Designing a nanobody for an acidic site on a DUF1871 family protein

The site considered here poses two chemical problems at once. It is rich in carboxylates, which are costly to take out of water unless a binder offers positive charges or hydrogen bonds in return. Among them lie nonpolar side chains and exposed backbone, which call for a close fit. The target is a DUF1871 family protein from Streptomyces globisporus, possibly a single domain of it, and the binder is a nanobody of 121 residues. All structures and effects described here are computed by a prediction model, not measured, and real binding may differ.

The target sequence is: MRTGTGLTEKNLRRLLNEWDPIGVADDVPDEYDCMLAPLLGRLRRGADQAEIADFLRTELVEHFGLTPVPSQPEAMAGRLVALKAEDA

The starting nanobody is: QVQLQESGGGLVQAGGSLRLSCAASGRTSNILSMGWFRQAPGTEREFVAAIVVENGRTYYADSVKGRFTISIDKAKNTVYLQMNSLKPEDTAVYYCAAKAMLSVFEKKRYWGQGTQVTVSS

Folding the sequences together gives this model.
Amino acid sequence: MRTGTGLTEKNLRRLLNEWDPIGVADDVPDEYDCMLAPLLGRLRRGADQAEIADFLRTELVEHFGLTPVPSQPEAMAGRLVALKAEDA
Amino acid sequence: QVQLQESGGGLVQAGGSLRLSCAASGRTSNILSMGWFRQAPGTEREFVAAIVVENGRTYYADSVKGRFTISIDKAKNTVYLQMNSLKPEDTAVYYCAAKAMLSVFEKKRYWGQGTQVTVSS
């Protein structure tokens, strides 16, 4: 059984809370939990960085009501794909 | 880089109301959210309320929901906390906080000096 780093719900929540595009993660640590299952599913299917970035951009605009550029969803997508690679 | 100035604290009787203000100055364009925390003697500082600058979404601690309202005047970079139906257990030093983006993966929280709210029975 794997422990530590890798593609888990806990590690994904940690990265999302570090990214924290709304700026409330320290006080509302479950604010981004709505994205956990969709991201896990996409990453497990082998979605690439571009697909993950498109998902994040859509969530920023449609779910969170933010302009996406300041949060750099492409860079965050890269971190998420890298997290999946640590699963190896 | 961000300075926060609170005002509006004081002594009030139980059941009363107060309105706190917090004006932000300095590099305010990087602020993602603003909010309020409080700390009573012998306790840890606790979250009270927050508002997201860009979209106006608000968050409240369960202990204040329905009684406190956070709002923002973006033109003045000022956040307000309207505190109604005050109880003695709301007695605390109230701190304004702002969370600013330094980079996409690095945020910093700034704090005001605090303002005392005392609710007498």
């Amino acid at each position: 059984m794997r422990t530590g780093t890798g593609l888990t719900e806990k590690n994904l929540r940690r990265l999302l809370n570090e990214w924290d595009p709304i700026g409330v993660a320290d006080d509302v640590p479950d604010e981004y939990d709505c994205m956990l299952a969709p991201l896990l599913g996409r990453l497990r299917r082998g979605a690439d960085q571009a697909e993950i970035a498109d998902f994040l951009r859509t969530e920023l605009v449609e779910h969170f009501g933010l302009t996406p550029v300041p949060s750099q969803p492409e860079a965050m997508a890269g971190r998420l794909v890298a997290l999946k690679a640590e699963d190896a | 880089q961000v300075q926060l100035q609170e005002s509006g604290g004081g002594l009030v009787q139980a059941g009363g109301s107060l309105r706190l203000s917090c004006a932000a100055s300095g590099r305010t364009s990087n602020i993602l959210s603003m909010g309020w925390f409080r700390q009573a003697p012998g306790t840890e500082r606790e979250f009270v309320a927050a508002i997201v600058v860009e979209n106006g979404r608000t968050y409240y601690a369960d202990s204040v929901k329905g009684r406190f309202t956070i709002s923002i005047d973006k033109a003045k970079n000022t956040v307000y906390l309207q505190m109604n139906s005050l109880k003695p257990e709301d007695t605390a030093v109230y701190y304004c906080a702002a969370k600013a983006m330094l980079s996409v993966f690095e945020k910093k929280r700034y704090w005001g000096q605090g303002t005392q709210v005392t609710v007498s029975s």

Residues are numbered sequentially along each chain, not by an antibody scheme. The center of the site is a target loop running from Asp20 to Val28. In the starting design, the binder's Leu32, Ser33 and Val52 meet its Ile22 and Gly23, while the binder's Lys99 and Arg109 pair with its aspartates. CDR2 also reaches the target's Glu31 and the stretch from His63 to Thr67, and CDR3 extends onto a helical surface around the target's Trp19. Each mutant is made from, and compared with, the best design so far, which we call the template.

We begin with M101R, in CDR3, and predicted binding is improved. Met101 only grazes the target's Pro70, whereas arginine packs against that proline and hydrogen bonds to the target's Ser71. Nearby, the binder's Lys107 gains a hydrogen bond to the backbone of Glu18 and packs against Asp20. A long side chain with a polar tip plausibly suits this position, and positive charge may be welcome near an acidic surface, although Arg101 forms no salt bridge. This mutant becomes the template.

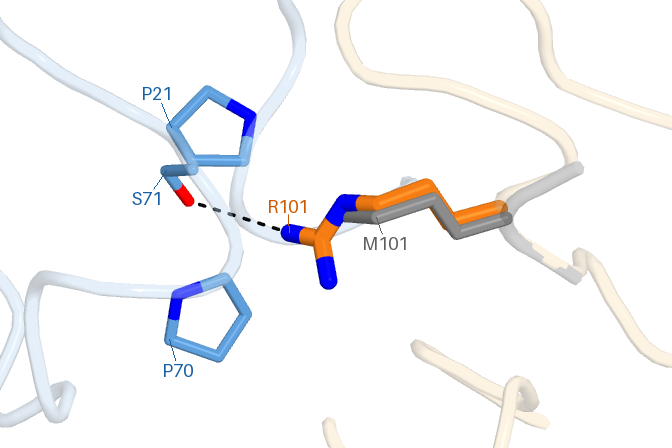
M101R near the target's Pro21, Pro70 and Ser71, with the old side chain in gray, the new one in orange and target residues in blue. Here and below, any dashes link polar atoms that lie close in one sampled model; the text counts only contacts that most of the models share.

The neighboring edit, A100V, is expected to enhance affinity. Neither alanine nor valine makes a lasting contact with the target, so the visible changes lie elsewhere. The binder's Asn55 and Arg57 now pack on the target's Leu66 and Phe64, respectively, while Glu54 loses one hydrogen bond to Thr67 and Arg101 lets go of Pro70 and Ser71. The branched valine may adjust how CDR3 sits, but the contacts do not establish a cause. Val100 is carried forward along with Arg101.

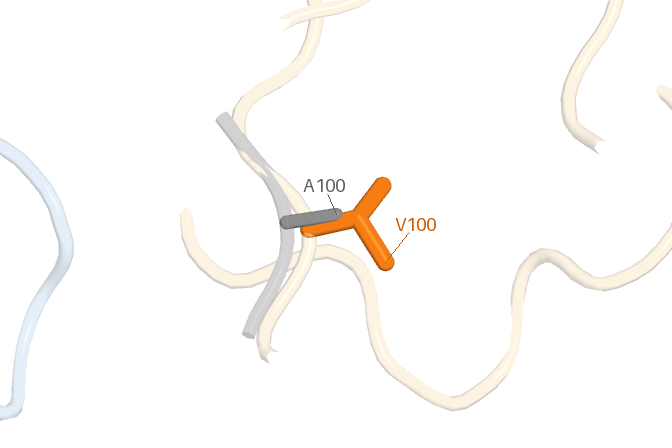
A100V, with no target residue close enough to be drawn.

With F105R, predicted affinity decreases sharply. Phe105, in CDR3, lies against the target's Trp19, Ala75, Met76 and Arg79, a largely nonpolar patch on the helices. Arginine finds no steady partner there, and the binder's Leu32, Asn55 and Arg57 lose packing too. The likely lesson is that local chemistry outweighs overall charge: even on an acidic protein, a cation is a poor substitute for a ring beside tryptophan and methionine. The template keeps Phe105.

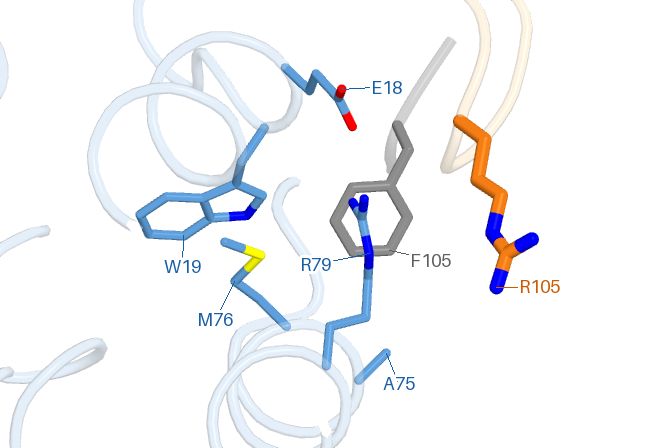
F105R beside the target's Trp19, Ala75, Met76 and Arg79.

R101H is predicted to diminish binding greatly. In the current template, Arg101 hydrogen bonds to the backbone of the target's Pro21. Histidine, shorter and usually neutral, holds no stable contact. The binder's Phe105 also slips off Ala75, and Asn55 and Arg57 lose their packing, though Arg109 gains a salt bridge to Asp26. The ring may disturb the seating of the loop, so the loss cannot simply be assigned to one missing hydrogen bond. Arg101 stays.

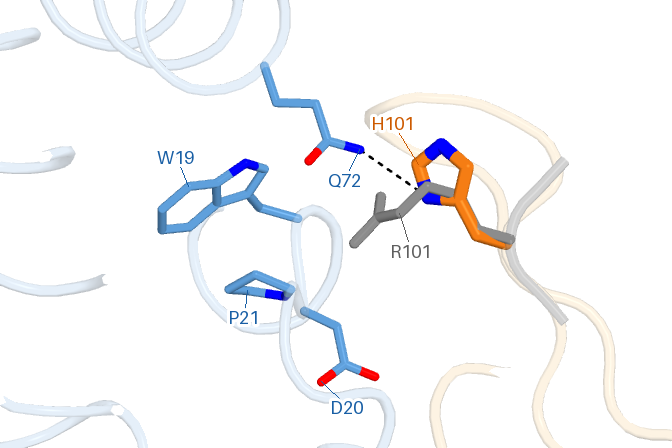
R101H with the target's Trp19, Asp20, Pro21 and Gln72.

For F105K, predicted binding is strongly reduced. Lysine merely brushes the target's Arg79 and gives up the packing on Trp19, Ala75 and Met76. As with arginine, the binder's Leu32, Asn55 and Arg57 lose contacts as well. A flexible chain ending in a charge apparently cannot replace the broad, flat face of phenylalanine, and the edit is dropped.

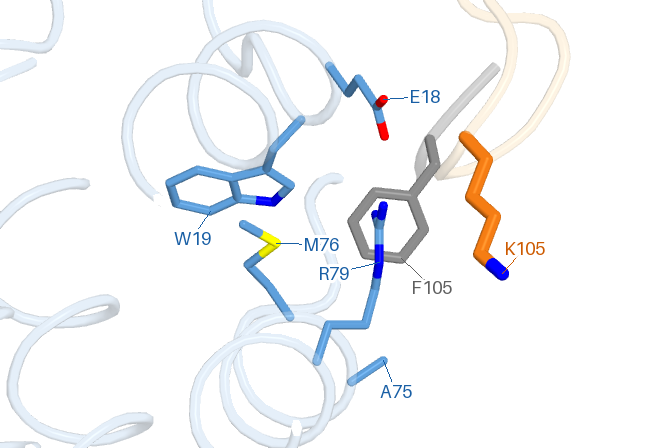
F105K beside the target's Trp19, Ala75, Met76 and Arg79.

The opposite charge, F105D, is predicted to be very harmful. Aspartate does form a salt bridge with the target's Arg79, but the nonpolar packing is gone. Since both signs of charge fare badly, covering this patch is probably what matters, and an exposed ion pair does not repay its loss. All three mutants at position 105 also restore the hydrogen bond from the binder's Glu54 to Thr67, so one recovered bond says little about the whole interface. The template is unchanged.

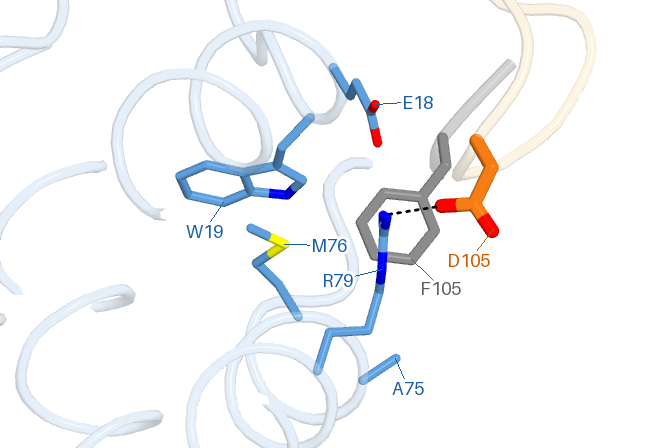
F105D beside the target's Trp19, Ala75, Met76 and Arg79.

In CDR1, L32F is expected to reduce affinity by a large margin. Leu32 rests on the target's Ile22 and Gly23, and phenylalanine keeps both while adding Pro21. The binder's Tyr59 and Lys99 also gain contacts with this loop, but Lys107 loses its hydrogen bond to the backbone of Trp19. One reading is that the bulky ring shifts the binder against the loop, touching more of it while fitting less well. The edit is set aside.

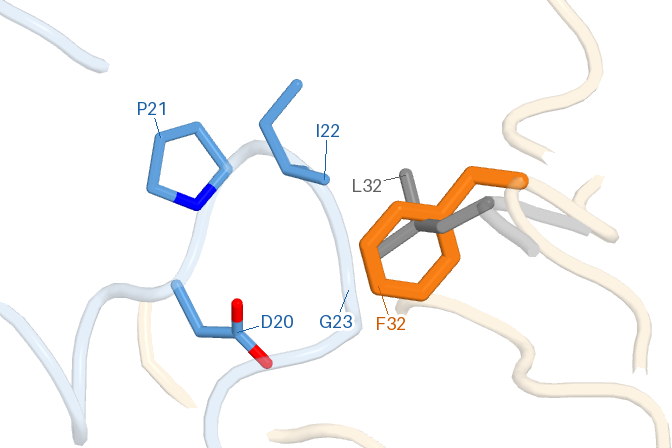
L32F against the target's Asp20, Pro21, Ile22 and Gly23.

With the isomer, L32I, predicted affinity decreases, though less severely. Isoleucine packs on the same Ile22 and Gly23, and the binder's Glu54 and Tyr59 even gain contacts, so the contacts do not explain the result. Branching next to the backbone may suit this part of CDR1 poorly. Leucine is retained.

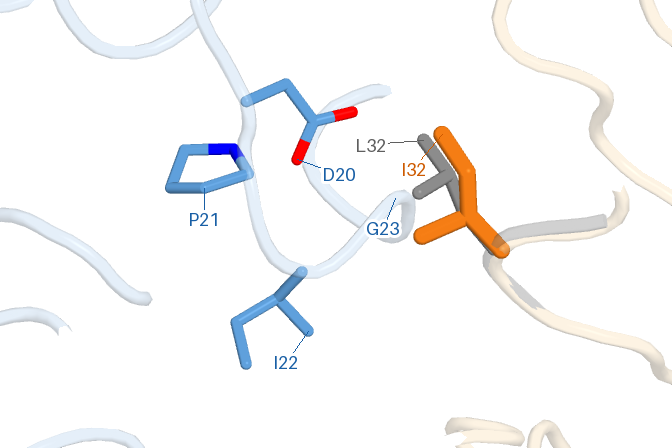
L32I against the target's Asp20, Pro21, Ile22 and Gly23.

V52F, in CDR2, is predicted to diminish binding. Val52 packs on the target's Ile22, and phenylalanine extends to Leu66 as well. The binder's Asn55 loses its own packing on Leu66 and picks up a hydrogen bond to the backbone of Gly65. The ring may therefore be displacing a neighbor more than filling a vacancy. The template stays as it is.

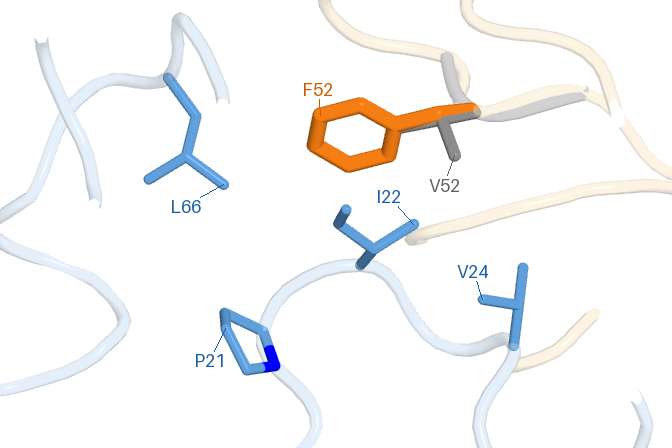
V52F among the target's Pro21, Ile22, Val24 and Leu66.

Removing the side chain with V52G is predicted to boost binding. Glycine scarcely touches the target's Ile22, and the only gain is the returning hydrogen bond from Glu54 to Thr67, which also appears in poorer mutants. The better clue is the order of preference: glycine, then valine, then phenylalanine. This suggests that CDR2 benefits from more room beside Ile22, or from a freer backbone. Gly52 joins Val100 and Arg101 in the template.

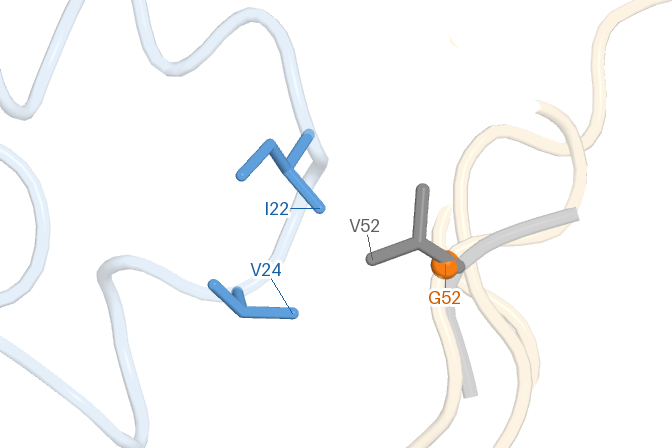
V52G next to the target's Ile22 and Val24.

After R109Y, in CDR3, predicted binding is essentially unchanged. Arg109 makes salt bridges with the target's Asp26 and Asp27. Tyrosine packs on the first and hydrogen bonds to the second, while the binder's Lys99 gains a salt bridge to Asp20. These replacements seem to balance the loss, so a neutral hydrogen bond donor can apparently serve here. With no clear gain, the template keeps arginine.

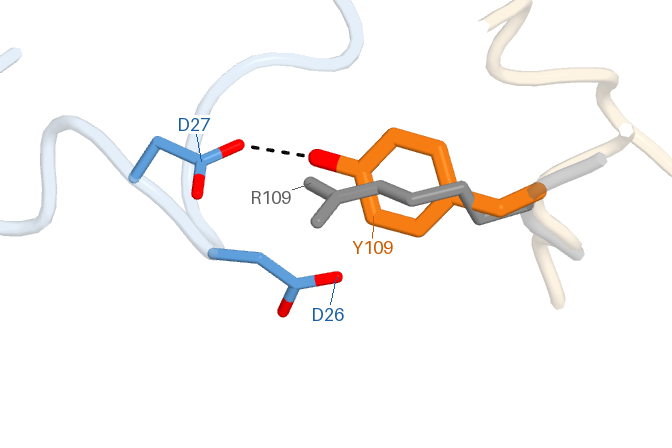
R109Y facing the target's Asp26 and Asp27.

For S33F, in CDR1, predicted affinity decreases steeply. The small Ser33 hydrogen bonds to the backbone of the target's Gly23. Phenylalanine trades that bond for packing on Gly23 and Val24, and the binder's Lys99 now bonds to the Gly23 backbone. Because glycine has no side chain, a partner can approach it closely, and a large ring probably obstructs that approach. Serine remains.

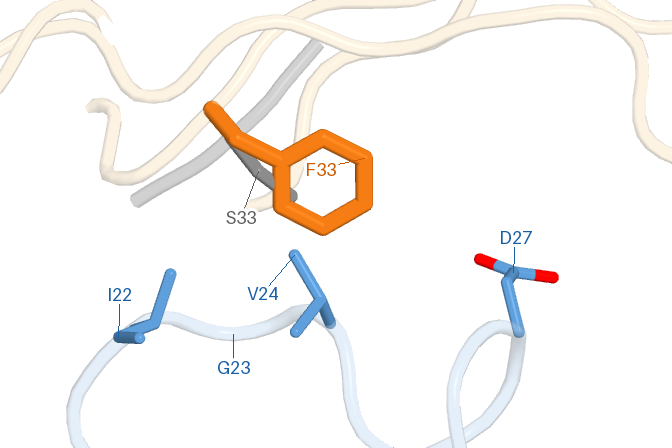
S33F with the target's Ile22, Gly23, Val24 and Asp27.

R101A is predicted to be harmless, though it brings no gain. In the present template, Arg101 only skims the target's Pro21, and alanine makes no steady contact. This qualifies the earlier reading of position 101: the contacts that arginine first brought have faded, and its charge now appears dispensable. The poor result with histidine, on an earlier template, may thus reflect an awkward ring more than a missing arginine. Arg101 is kept.

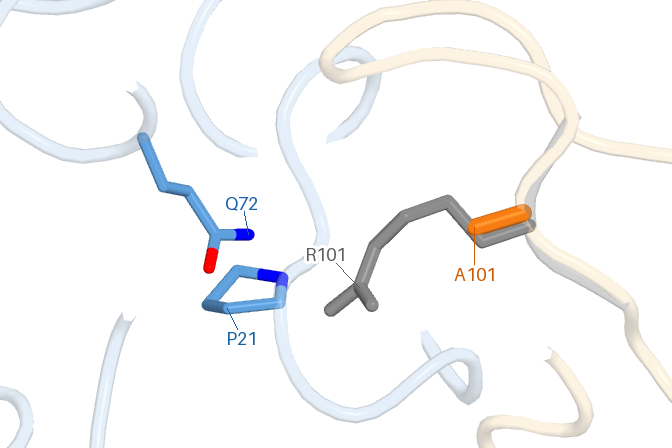
R101A near the target's Pro21 and Gln72.

The charge reversal K107D, in CDR3, is expected to reduce affinity. Lys107 hydrogen bonds to the backbone of the target's Glu18 and Trp19 and lies against Asp20. Aspartate cannot donate those bonds, and it places a negative charge close to Asp20. Lost bonds and repulsion together offer a likely explanation, and new contacts from the binder's Ser33, Lys99 and Arg101 do not compensate. The edit is not adopted.

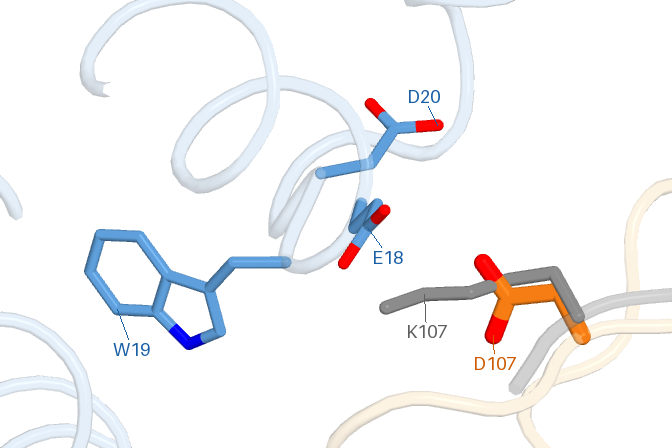
K107D beside the target's Glu18, Trp19 and Asp20.

L32G leaves predicted binding about the same. Glycine gives up nearly all of leucine's packing on the target's Ile22 and Gly23, and the binder's Lys107 loses its bond to Glu18. That packing seems to contribute little on balance. Taken with phenylalanine and isoleucine, both tested before Gly52 was introduced, this suggests that an ill-fitting shape at position 32 costs more than an empty space. The template retains Leu32.

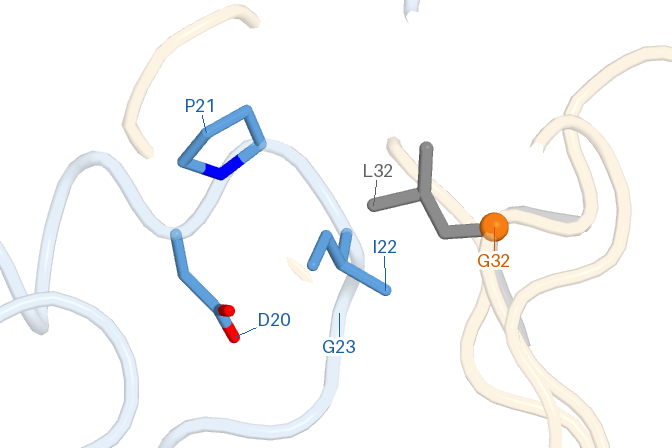
L32G against the target's Asp20, Pro21, Ile22 and Gly23.

With Y59F, in CDR2, predicted affinity neither clearly increases nor decreases. Tyr59 packs on the target's Val24, Val28 and Glu31, and its hydroxyl hydrogen bonds to Glu31. Phenylalanine loses the bond but keeps the packing and adds Ile22, while the binder's Arg57 comes off Phe64. The hydroxyl appears optional, perhaps because Arg57 already pairs with Glu31. Tyrosine stays in the template.

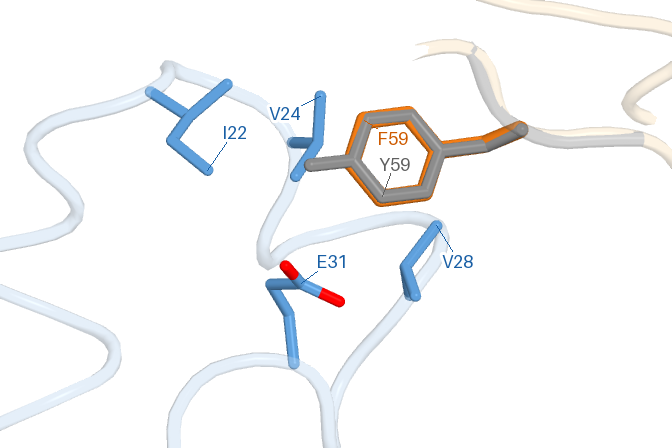
Y59F with the target's Ile22, Val24, Val28 and Glu31.

The best design overall is V52G/A100V/M101R. Its predicted binding is greatly improved over the start, and its interface is modelled with confidence.

Its sequence is: QVQLQESGGGLVQAGGSLRLSCAASGRTSNILSMGWFRQAPGTEREFVAAIGVENGRTYYADSVKGRFTISIDKAKNTVYLQMNSLKPEDTAVYYCAAKVRLSVFEKKRYWGQGTQVTVSS

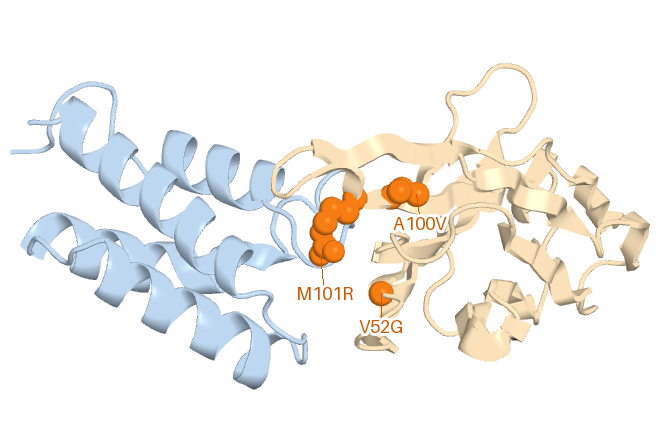
The whole final complex, with the target in pale blue, the binder in pale orange and the side chains that differ from the start as orange spheres.

For this target, the predictions favor a binder with an aromatic ring at position 105, covering the target's Trp19, Ala75 and Met76. They favor lysine at 107, donating hydrogen bonds to the backbone of Glu18 and Trp19, and a small serine at 33, bonding to that of Gly23. Arginine or tyrosine at 109 can meet Asp26 and Asp27, and either tyrosine or phenylalanine at 59 can cover Val24 and Val28. The binder's Phe37, Phe47, Glu54, Asn55, Arg57, Lys99 and Val104 also line the modelled interface, but their importance is untested.

The predictions also favor glycine at 52 and valine at 100, which make little or no direct contact, and accept arginine or alanine at 101 and leucine or glycine at 32. They argue against a charge at 105, an acid at 107, histidine at 101, isoleucine at 32, and bulky rings at 32, 33 or 52, where the binder appears to need room for the target's Ile22 and Gly23.